Designing an antibody Fv against Bertelyvirus 50S ribosomal protein L24

Target (residues written without a prefix): MSPTEVKKKIKVGSRVRIRKGTPVFAEGHGDKPVRTVARPSWVNVNTLTPRGKVGWIGSGNKQYLVAIGAIEDMEDFS

Starting Fv (heavy chain H: and light chain L:, each numbered sequentially): VH: DVQLQESGPSLVKPSQTLSLTCSVTGDSITSGFWSWIRKFPGNRLEYMGYVDNQGSTNYNPSLKSRISITRDTSKNQYYLDLNSVTTEDTATYYCANAEGDYWGQGTLVTVSA VL: DIVLTQSPATLSVTPGNSVSLSCRASQSVGTDLHWYQQKSHESPRLLIKFASTLHSGIPSRFSGSGSGTDFTLSINSVETEDFGMYFCQQDLFLPFTFGGGTKLEIK

Backbone model:
């Protein structure tokens, strides 16, 4: 699925794949990434923000954020 | 040109639900993110939450059990419901797009017995 | 929650003089820090977005600078219509938060 198609369809509840090499952010670390995605990873979207971030609940029951442009694919139920 | 306008009661009794409407003109609410913000006496602003372009919501955790933001795309309106209000919920309530470019005029809601 | 601390709480200025208003974040917000003006009986008005980008229709005497935790709103040659409240706001992390405000008043 193209990045443009992902941006049009992505919503809370979508299952999406994050591109390898993507910086991941969490509260408490500001704009400093807490990690970089080591291999393409699937997450369940919990949040879309007005400034183009996509969030999920991960390790430690914490919210993690990436830029929406880092989403390379999503599940298609057509 | 985008315009927003709040409407609803100005007086609500404790324990009741505060319900407000934001009417949006000049753009479709399905094209943006839409928020509720309130200003308390003493000039403190609180970001209450927003609804995204797909209809999903994000709430300030301080309000999580009491707040609901909904929308009606056919009327181009979105709504605030705040349950179980107390006098501490007395504030001026604003609707705004989430980026803050456009704001309603604000409506004072007083919570009083 | 990210706390935004604005200083001073009140700033008295004679029109024509220049002023700077401070906003300090408890964690780095990068450049996701925005400035609003609110005059008595009016809604907030966006002045500066992304720390330093002047919003459409805002006079060029307003400017913003900073990144991370320390941000400044500057007003060059304050005019009488500039008196009112000024708030900073971050929207990097939920919940989004506002600073406590700086009141700009005539000296």

All structures and binding outcomes here are predictions, with no affinity measurements behind them.

Candidate 1. With H:D52E and H:N58D, recognition of the target was predicted to deteriorate. Both positions lay at the edge of the interface in CDR-H2. H:D52 had grazed V12 and L48, and the longer glutamate added only a faint touch on K11. Position H:58 stayed loosely beside T47 and L48. The extra negative charge found no salt bridge, so it may have been harder to draw out of water for no return.

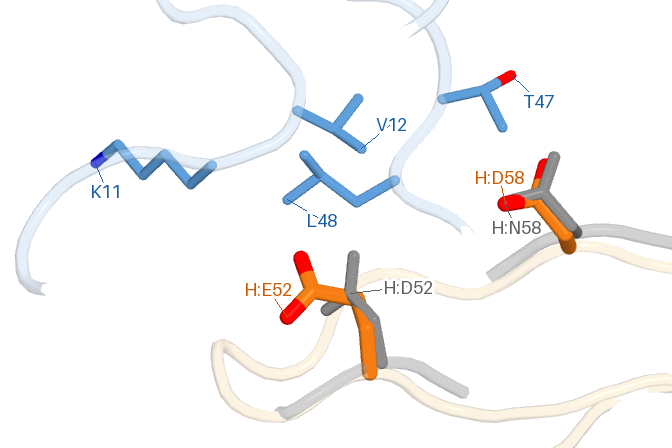
H:D52E and H:N58D beside K11, V12, T47 and L48, with old side chains gray, new ones orange and target residues blue. These views use one predicted model apiece and draw its polar contacts as dashes; a bond that most other predictions lack is treated as absent in the text.

Candidate 2. The H:S56D, L:D91S variant was a weaker predicted binder than the running best. Position H:56 rested against V12 before and after. In CDR-L3, L:D91 had formed a salt bridge with R51, which the short, neutral serine hardly reached. Losing that charge pairing was a plausible cause, though placing an aspartate against a hydrophobic valine could also have cost something.

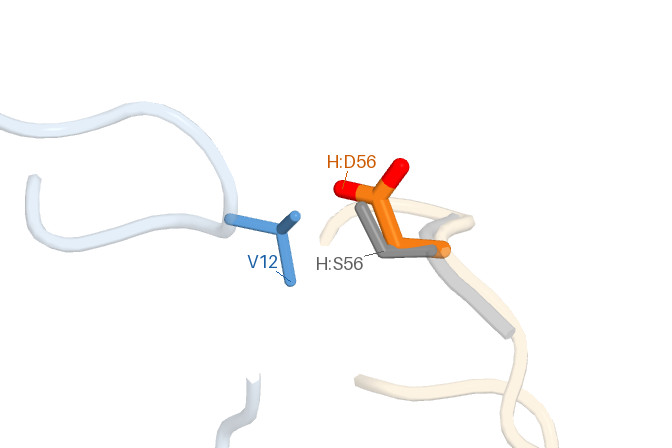
H:S56D with target residue V12.

Candidate 3. H:S56R was evaluated with L:G30E, and this binder was modelled to bind far more weakly than the running best. No reliable complex emerged, so there were no new contacts to read. The arginine replaced a small residue against V12, near the positive K11, while the glutamate replaced a CDR-L1 glycine that skimmed D31. Crowding or like-charge repulsion was conceivable at either site.

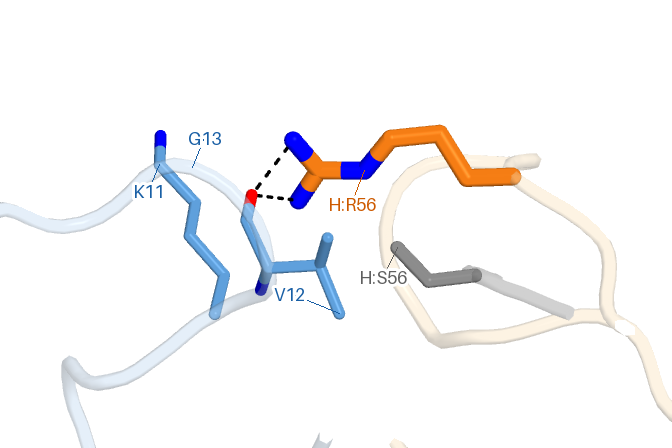
H:S56R with K11, V12 and G13 of the target.

Candidate 4. With H:E99T in CDR-H3, predicted recognition improved. The glutamate had lain against R51 and hydrogen-bonded to it through its own backbone, without forming a salt bridge. Threonine kept both interactions and also met P50. A compact, branched side chain probably fitted beside the proline ring better than a long, charged one. This became the running best.

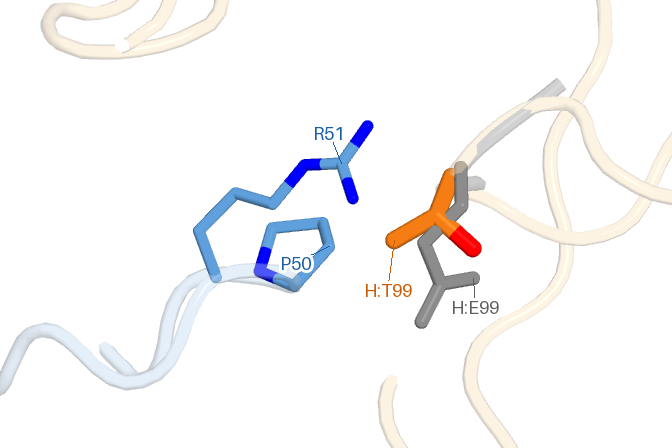
H:E99T with target residues P50 and R51.

Candidate 5. The H:Y50F, L:F50Y variant was about level with the running best in predicted binding. In effect, a hydroxyl moved between chains. Position H:50 in CDR-H2 lost its hydrogen bond to the L48 backbone but stayed against P50, while L:50 in CDR-L2 kept its contact with R51 and added a hydrogen bond to it. The effects may have cancelled, or both may have been small. Neither change was kept.

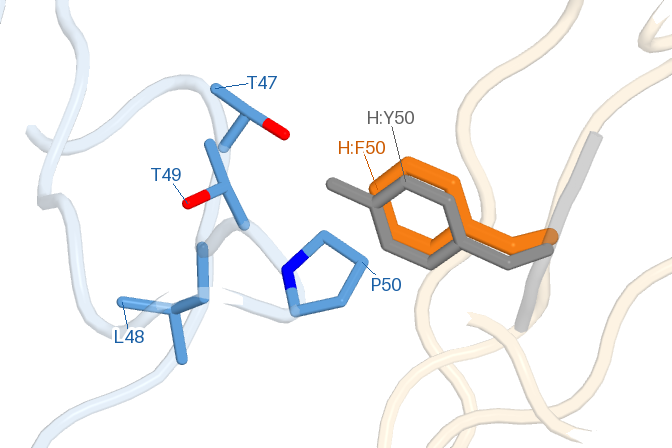
H:Y50F with T47, L48, T49 and P50 of the target.

Candidate 6. H:Y50E was evaluated with L:F50H, giving much weaker predicted binding than the running best. The model could not place the Fv with confidence. One change put a carboxylate where a ring had covered P50, and the other put a smaller, more polar ring where phenylalanine had flanked R51. Unlike candidate 5, this pair gave up hydrophobic surface, which might explain the difference.

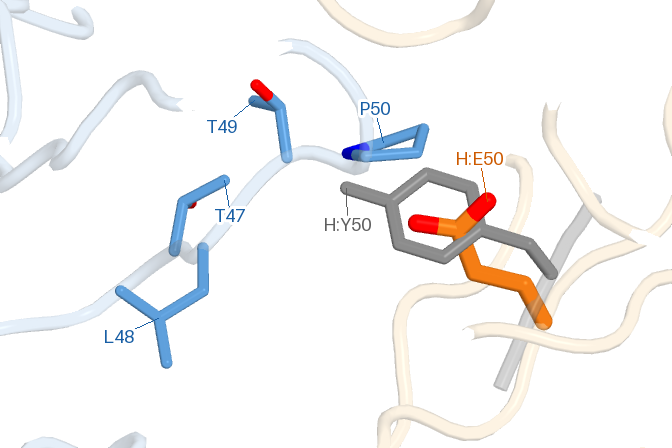
H:Y50E with target residues T47, L48, T49 and P50.

Candidate 7. With H:F33I in CDR-H1, recognition was expected to worsen. The phenylalanine had spanned L48, T49 and P50, whereas isoleucine reached only P50. Elsewhere, H:Q54 gained a hydrogen bond to the K8 backbone and L:S28 lost its backbone bond with D31. Being hydrophobic was evidently not enough here, and the broad ring seemed necessary to cover this stretch.

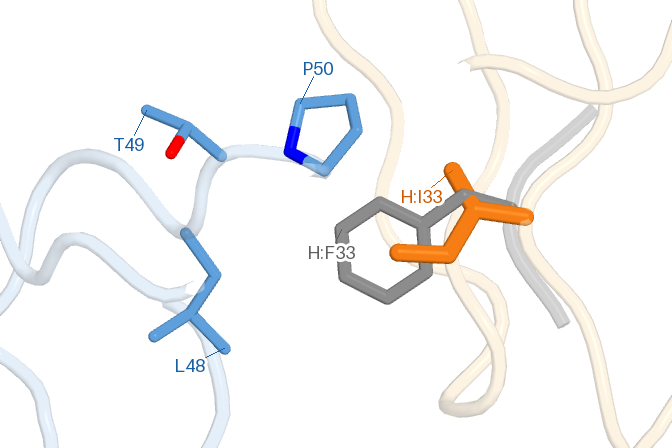
H:F33I with L48, T49 and P50 of the target.

Candidate 8. The L:Q27Y, L:F93L variant was essentially no different from the running best in predicted binding. In CDR-L1, tyrosine stayed against G28 but lost the glutamine's hydrogen bond to the G30 backbone. In CDR-L3, leucine kept A26 and G30 but no longer reached E27 or L65. A new bond from the L:G30 backbone to D31 may have offset these losses. The changes were not carried forward.

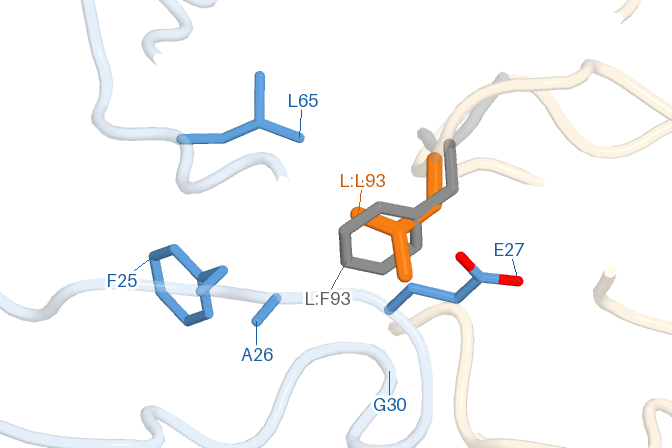
L:F93L with target residues F25, A26, E27, G30 and L65.

Candidate 9. L:H55E was evaluated with L:L94M, and this binder was predicted to bind more strongly than the running best. Neither new residue held a lasting contact with the target. Position L:55 in CDR-L2 had none before, and L:L94 in CDR-L3 had only brushed E27, T47 and Q63. Elsewhere, L:F93 now reached Q63 and the L:G30 backbone bonded to D31. Any benefit looked indirect, and the contacts did not show which change supplied it. Both were kept.

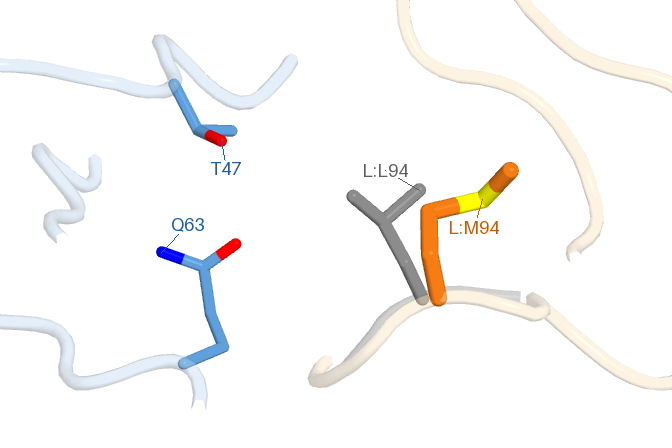
L:L94M with T47 and Q63 of the target.

Candidate 10. With H:F33V and L:F96P, modelled recognition deteriorated sharply, and no trustworthy binding arrangement was found. Both phenylalanines had pressed against P50, one from CDR-H1 and the other from CDR-L3. Valine presumably covered too little, as isoleucine had in candidate 7, while proline removed another ring and may have reshaped its loop.

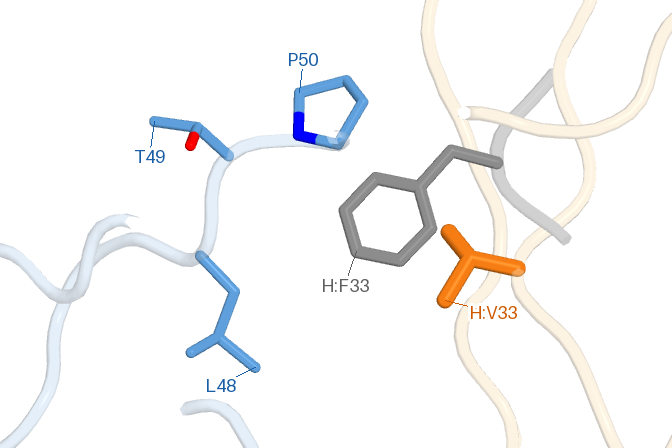
H:F33V with target residues L48, T49 and P50.

Candidate 11. The L:L92F, L:F93W variant was a stronger predicted binder than the running best. At L:92, leucine had lain against G30 and D31, whereas phenylalanine met F25, D31 and K53. Tryptophan at L:93 retained the contacts with F25, A26, E27, G30, Q63 and L65 and added a hydrogen bond to the G30 backbone, something its ring NH allows. In the heavy chain, H:Y50 settled against L48 and H:N58 bonded to T47. The larger rings appeared to seat the whole Fv better, and the pair joined the running best.

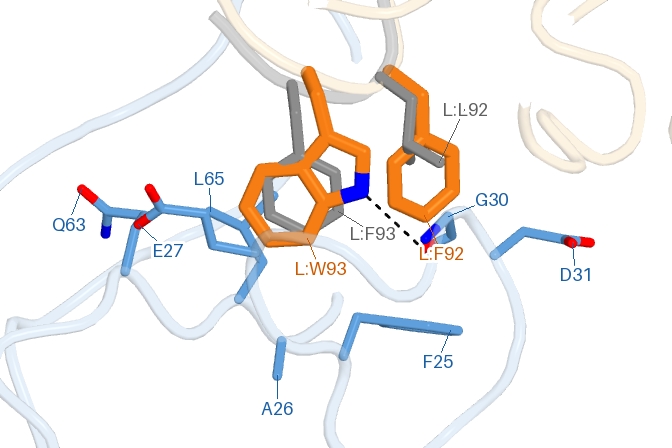
L:L92F and L:F93W with F25, A26, E27, G30, D31, Q63 and L65 of the target.

Candidate 12. H:A98P was evaluated with L:F92L, and predicted binding fell far below the running best. Proline touched P50 just as alanine had, though it could have strained CDR-H3. The restored leucine went back to G30 and D31, giving up F25 and K53. The H:Y50 contact with L48 and the H:N58 bond to T47 also vanished. This undid much of the previous contact gain, but the two changes could not be weighed separately.

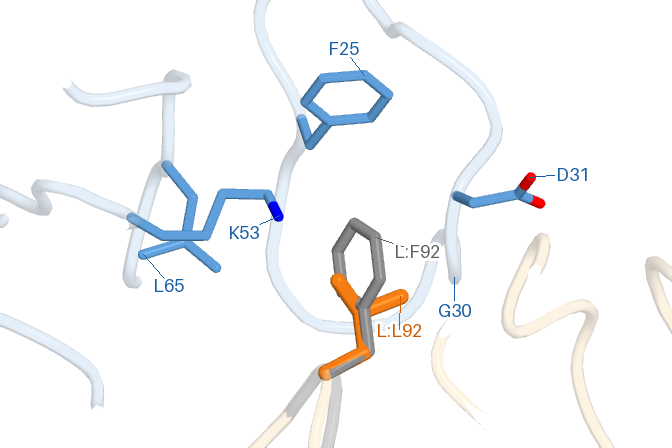
L:F92L with target residues F25, G30, D31, K53 and L65.

Candidate 13. With H:Y50F and L:F92H, recognition was predicted to decline steeply. Position H:50 kept P50 but lost both its hydrogen bond and its packing with L48. Histidine left F25, D31 and K53 for L65. CDR-L1 contacts shifted too: L:Q27 bonded to the backbone of G28 instead of G30, and L:S28 lost its backbone bond with D31. Since H:Y50F had been tolerated in candidate 5, suspicion leaned toward the histidine, although the backgrounds differed.

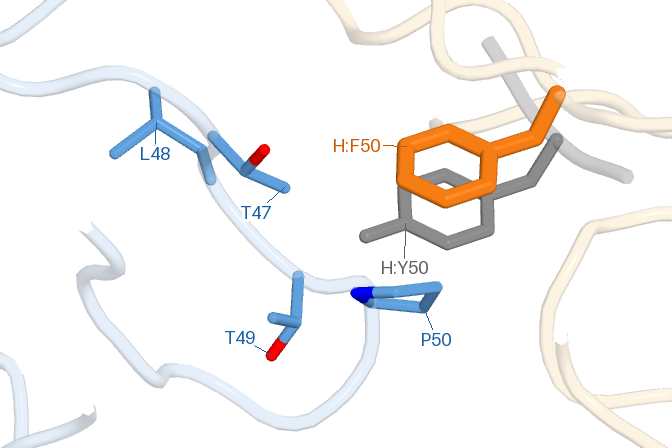
H:Y50F with T47, L48, T49 and P50 of the target.

Candidate 14. The L:V29A, L:F92Q variant was a weaker binder than the running best in the prediction. Alanine in CDR-L1 lost the valine's marginal touch on D31, and glutamine met only G30 in place of F25, D31 and K53. L:Q27 lost its hold on G28 and G30, and the H:N58 bond to T47 disappeared. A flexible amide was probably a poor substitute for the ring, though the smaller alanine may also have loosened its loop.

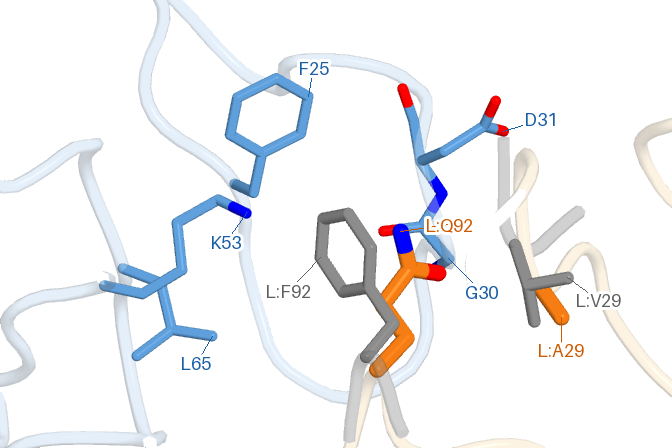
L:V29A and L:F92Q with target residues F25, G30, D31, K53 and L65.

Candidate 15. H:F33L was evaluated with H:Y50D, and this binder was expected to bind far more weakly than the running best. Its placement on the target was too uncertain to interpret. Both original rings had covered L48 and P50, and H:Y50 had also bonded to the L48 backbone. Shrinking one and turning the other into a short acid likely left this hydrophobic patch without a matching surface.

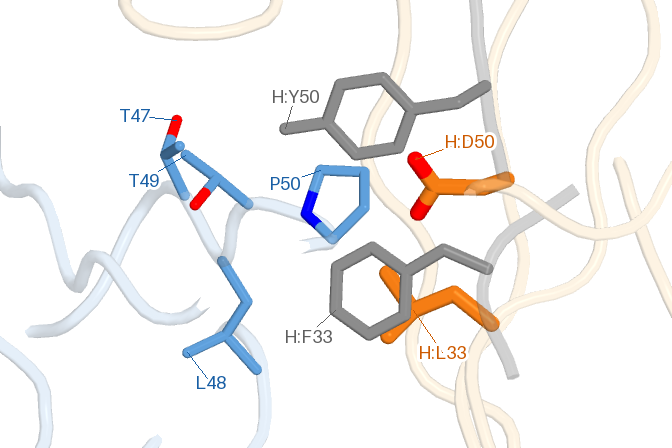
H:F33L and H:Y50D with T47, L48, T49 and P50 of the target.

Candidate 16. With H:Y50W, predicted recognition stayed about the same. Tryptophan kept P50 but lost the packing and hydrogen bond with L48, while L:M94 picked up contacts with T49 and Q63. Taken with candidate 5, this suggested that an aromatic ring against P50 mattered more than the tyrosine hydroxyl. The running best kept its tyrosine.

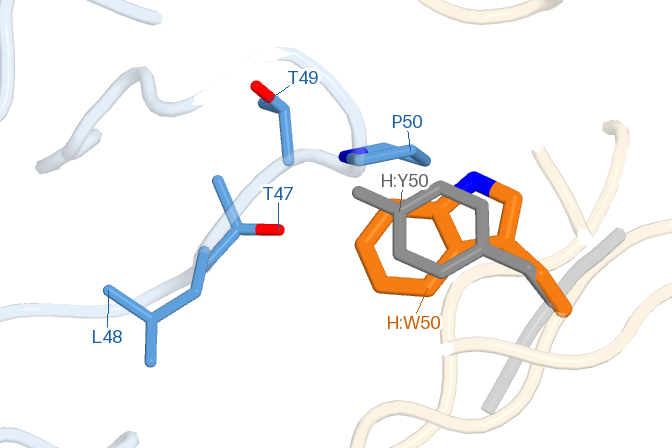
H:Y50W with target residues T47, L48, T49 and P50.

Candidate 17. The L:F92E variant was a far weaker predicted binder than the running best. Glutamate lost F25 and K53 and made only glancing contact with G30, D31 and L65. L:Q27 again let go of G28 and G30, and L:S28 lost its backbone bond with D31. This single change showed that the position mattered in its own right. The acid made no salt bridge with K53 and may have been repelled by D31.

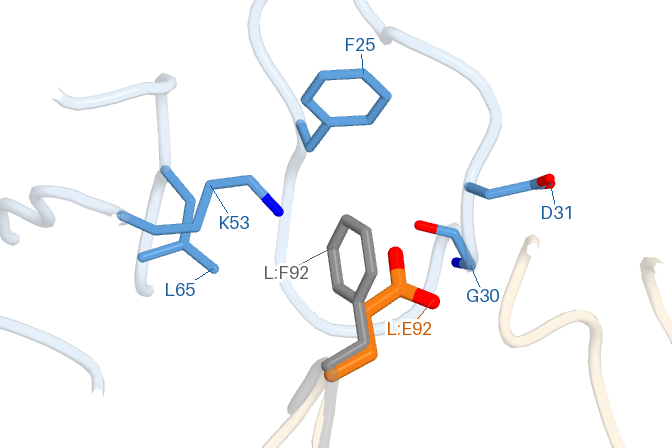
L:F92E with F25, G30, D31, K53 and L65 of the target.

Candidate 18. H:D52S was evaluated with L:W93F, and computed binding was much weaker than for the running best. Serine lost the aspartate's faint contacts with V12 and L48. Phenylalanine kept most of the tryptophan's footprint but lost Q63 and the bond to the G30 backbone. L:F92 gained contact with G30, while H:N58 lost its bond to T47. The missing indole was a reasonable suspect, but H:D52 might also have been supporting CDR-H2.

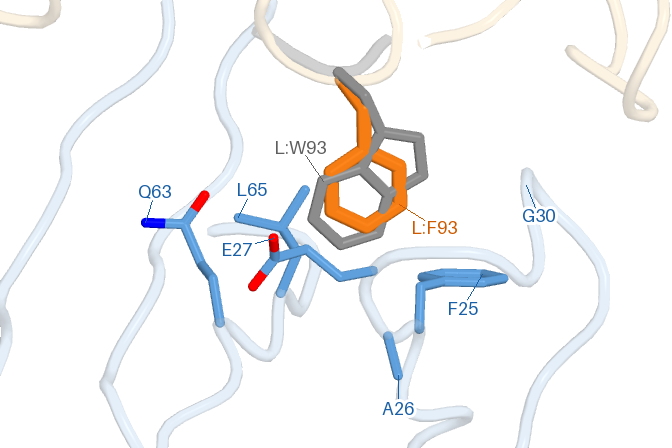
L:W93F with target residues F25, A26, E27, G30, Q63 and L65.

The best design overall was candidate 11, carrying H:E99T, L:H55E, L:L92F, L:F93W and L:L94M. It was predicted to bind far better than the starting Fv, with a confidently modelled interface.

Final sequence: VH: DVQLQESGPSLVKPSQTLSLTCSVTGDSITSGFWSWIRKFPGNRLEYMGYVDNQGSTNYNPSLKSRISITRDTSKNQYYLDLNSVTTEDTATYYCANATGDYWGQGTLVTVSA VL: DIVLTQSPATLSVTPGNSVSLSCRASQSVGTDLHWYQQKSHESPRLLIKFASTLESGIPSRFSGSGSGTDFTLSINSVETEDFGMYFCQQDFWMPFTFGGGTKLEIK

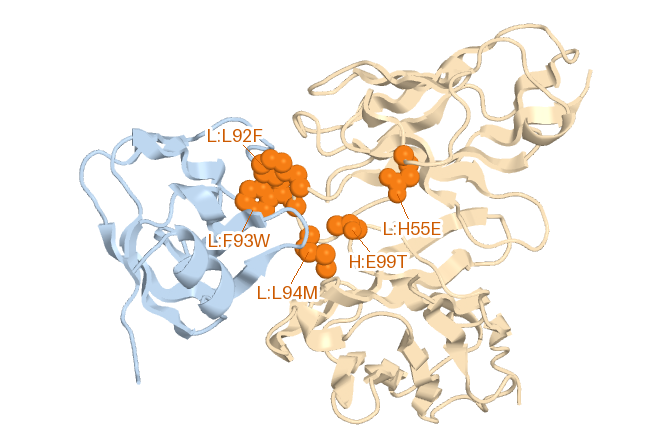
The final complex, with the target pale blue, the binder pale orange and side chains that differ from the start as orange spheres.

Against this target, the predictions favored aromatic cover over L48, T49 and P50. That meant phenylalanine at H:33, a ring at H:50 (tyrosine, with tryptophan about equal) and L:F96, with compact H:A98 and H:T99 alongside. The neighboring R51 was held by a salt bridge from L:D91, a hydrogen bond from L:H34 and the ring of L:F50.

Around F25 to D31, they favored large CDR-L3 aromatics: phenylalanine at L:92 reaching F25 and K53, and tryptophan at L:93 bonding to the G30 backbone. Hydrogen bonds from L:Q27, L:S28 and L:G30, and from H:Q54 and H:N58 elsewhere, completed the interface.

The clearest things to avoid, each predicted to weaken binding on its own, were isoleucine at H:33 and glutamate at L:92. Paired changes also argued, less directly, against acids at H:50, charges at H:56, other replacements for L:F92, loss of the L:D91 charge, and prolines at H:98 or L:96.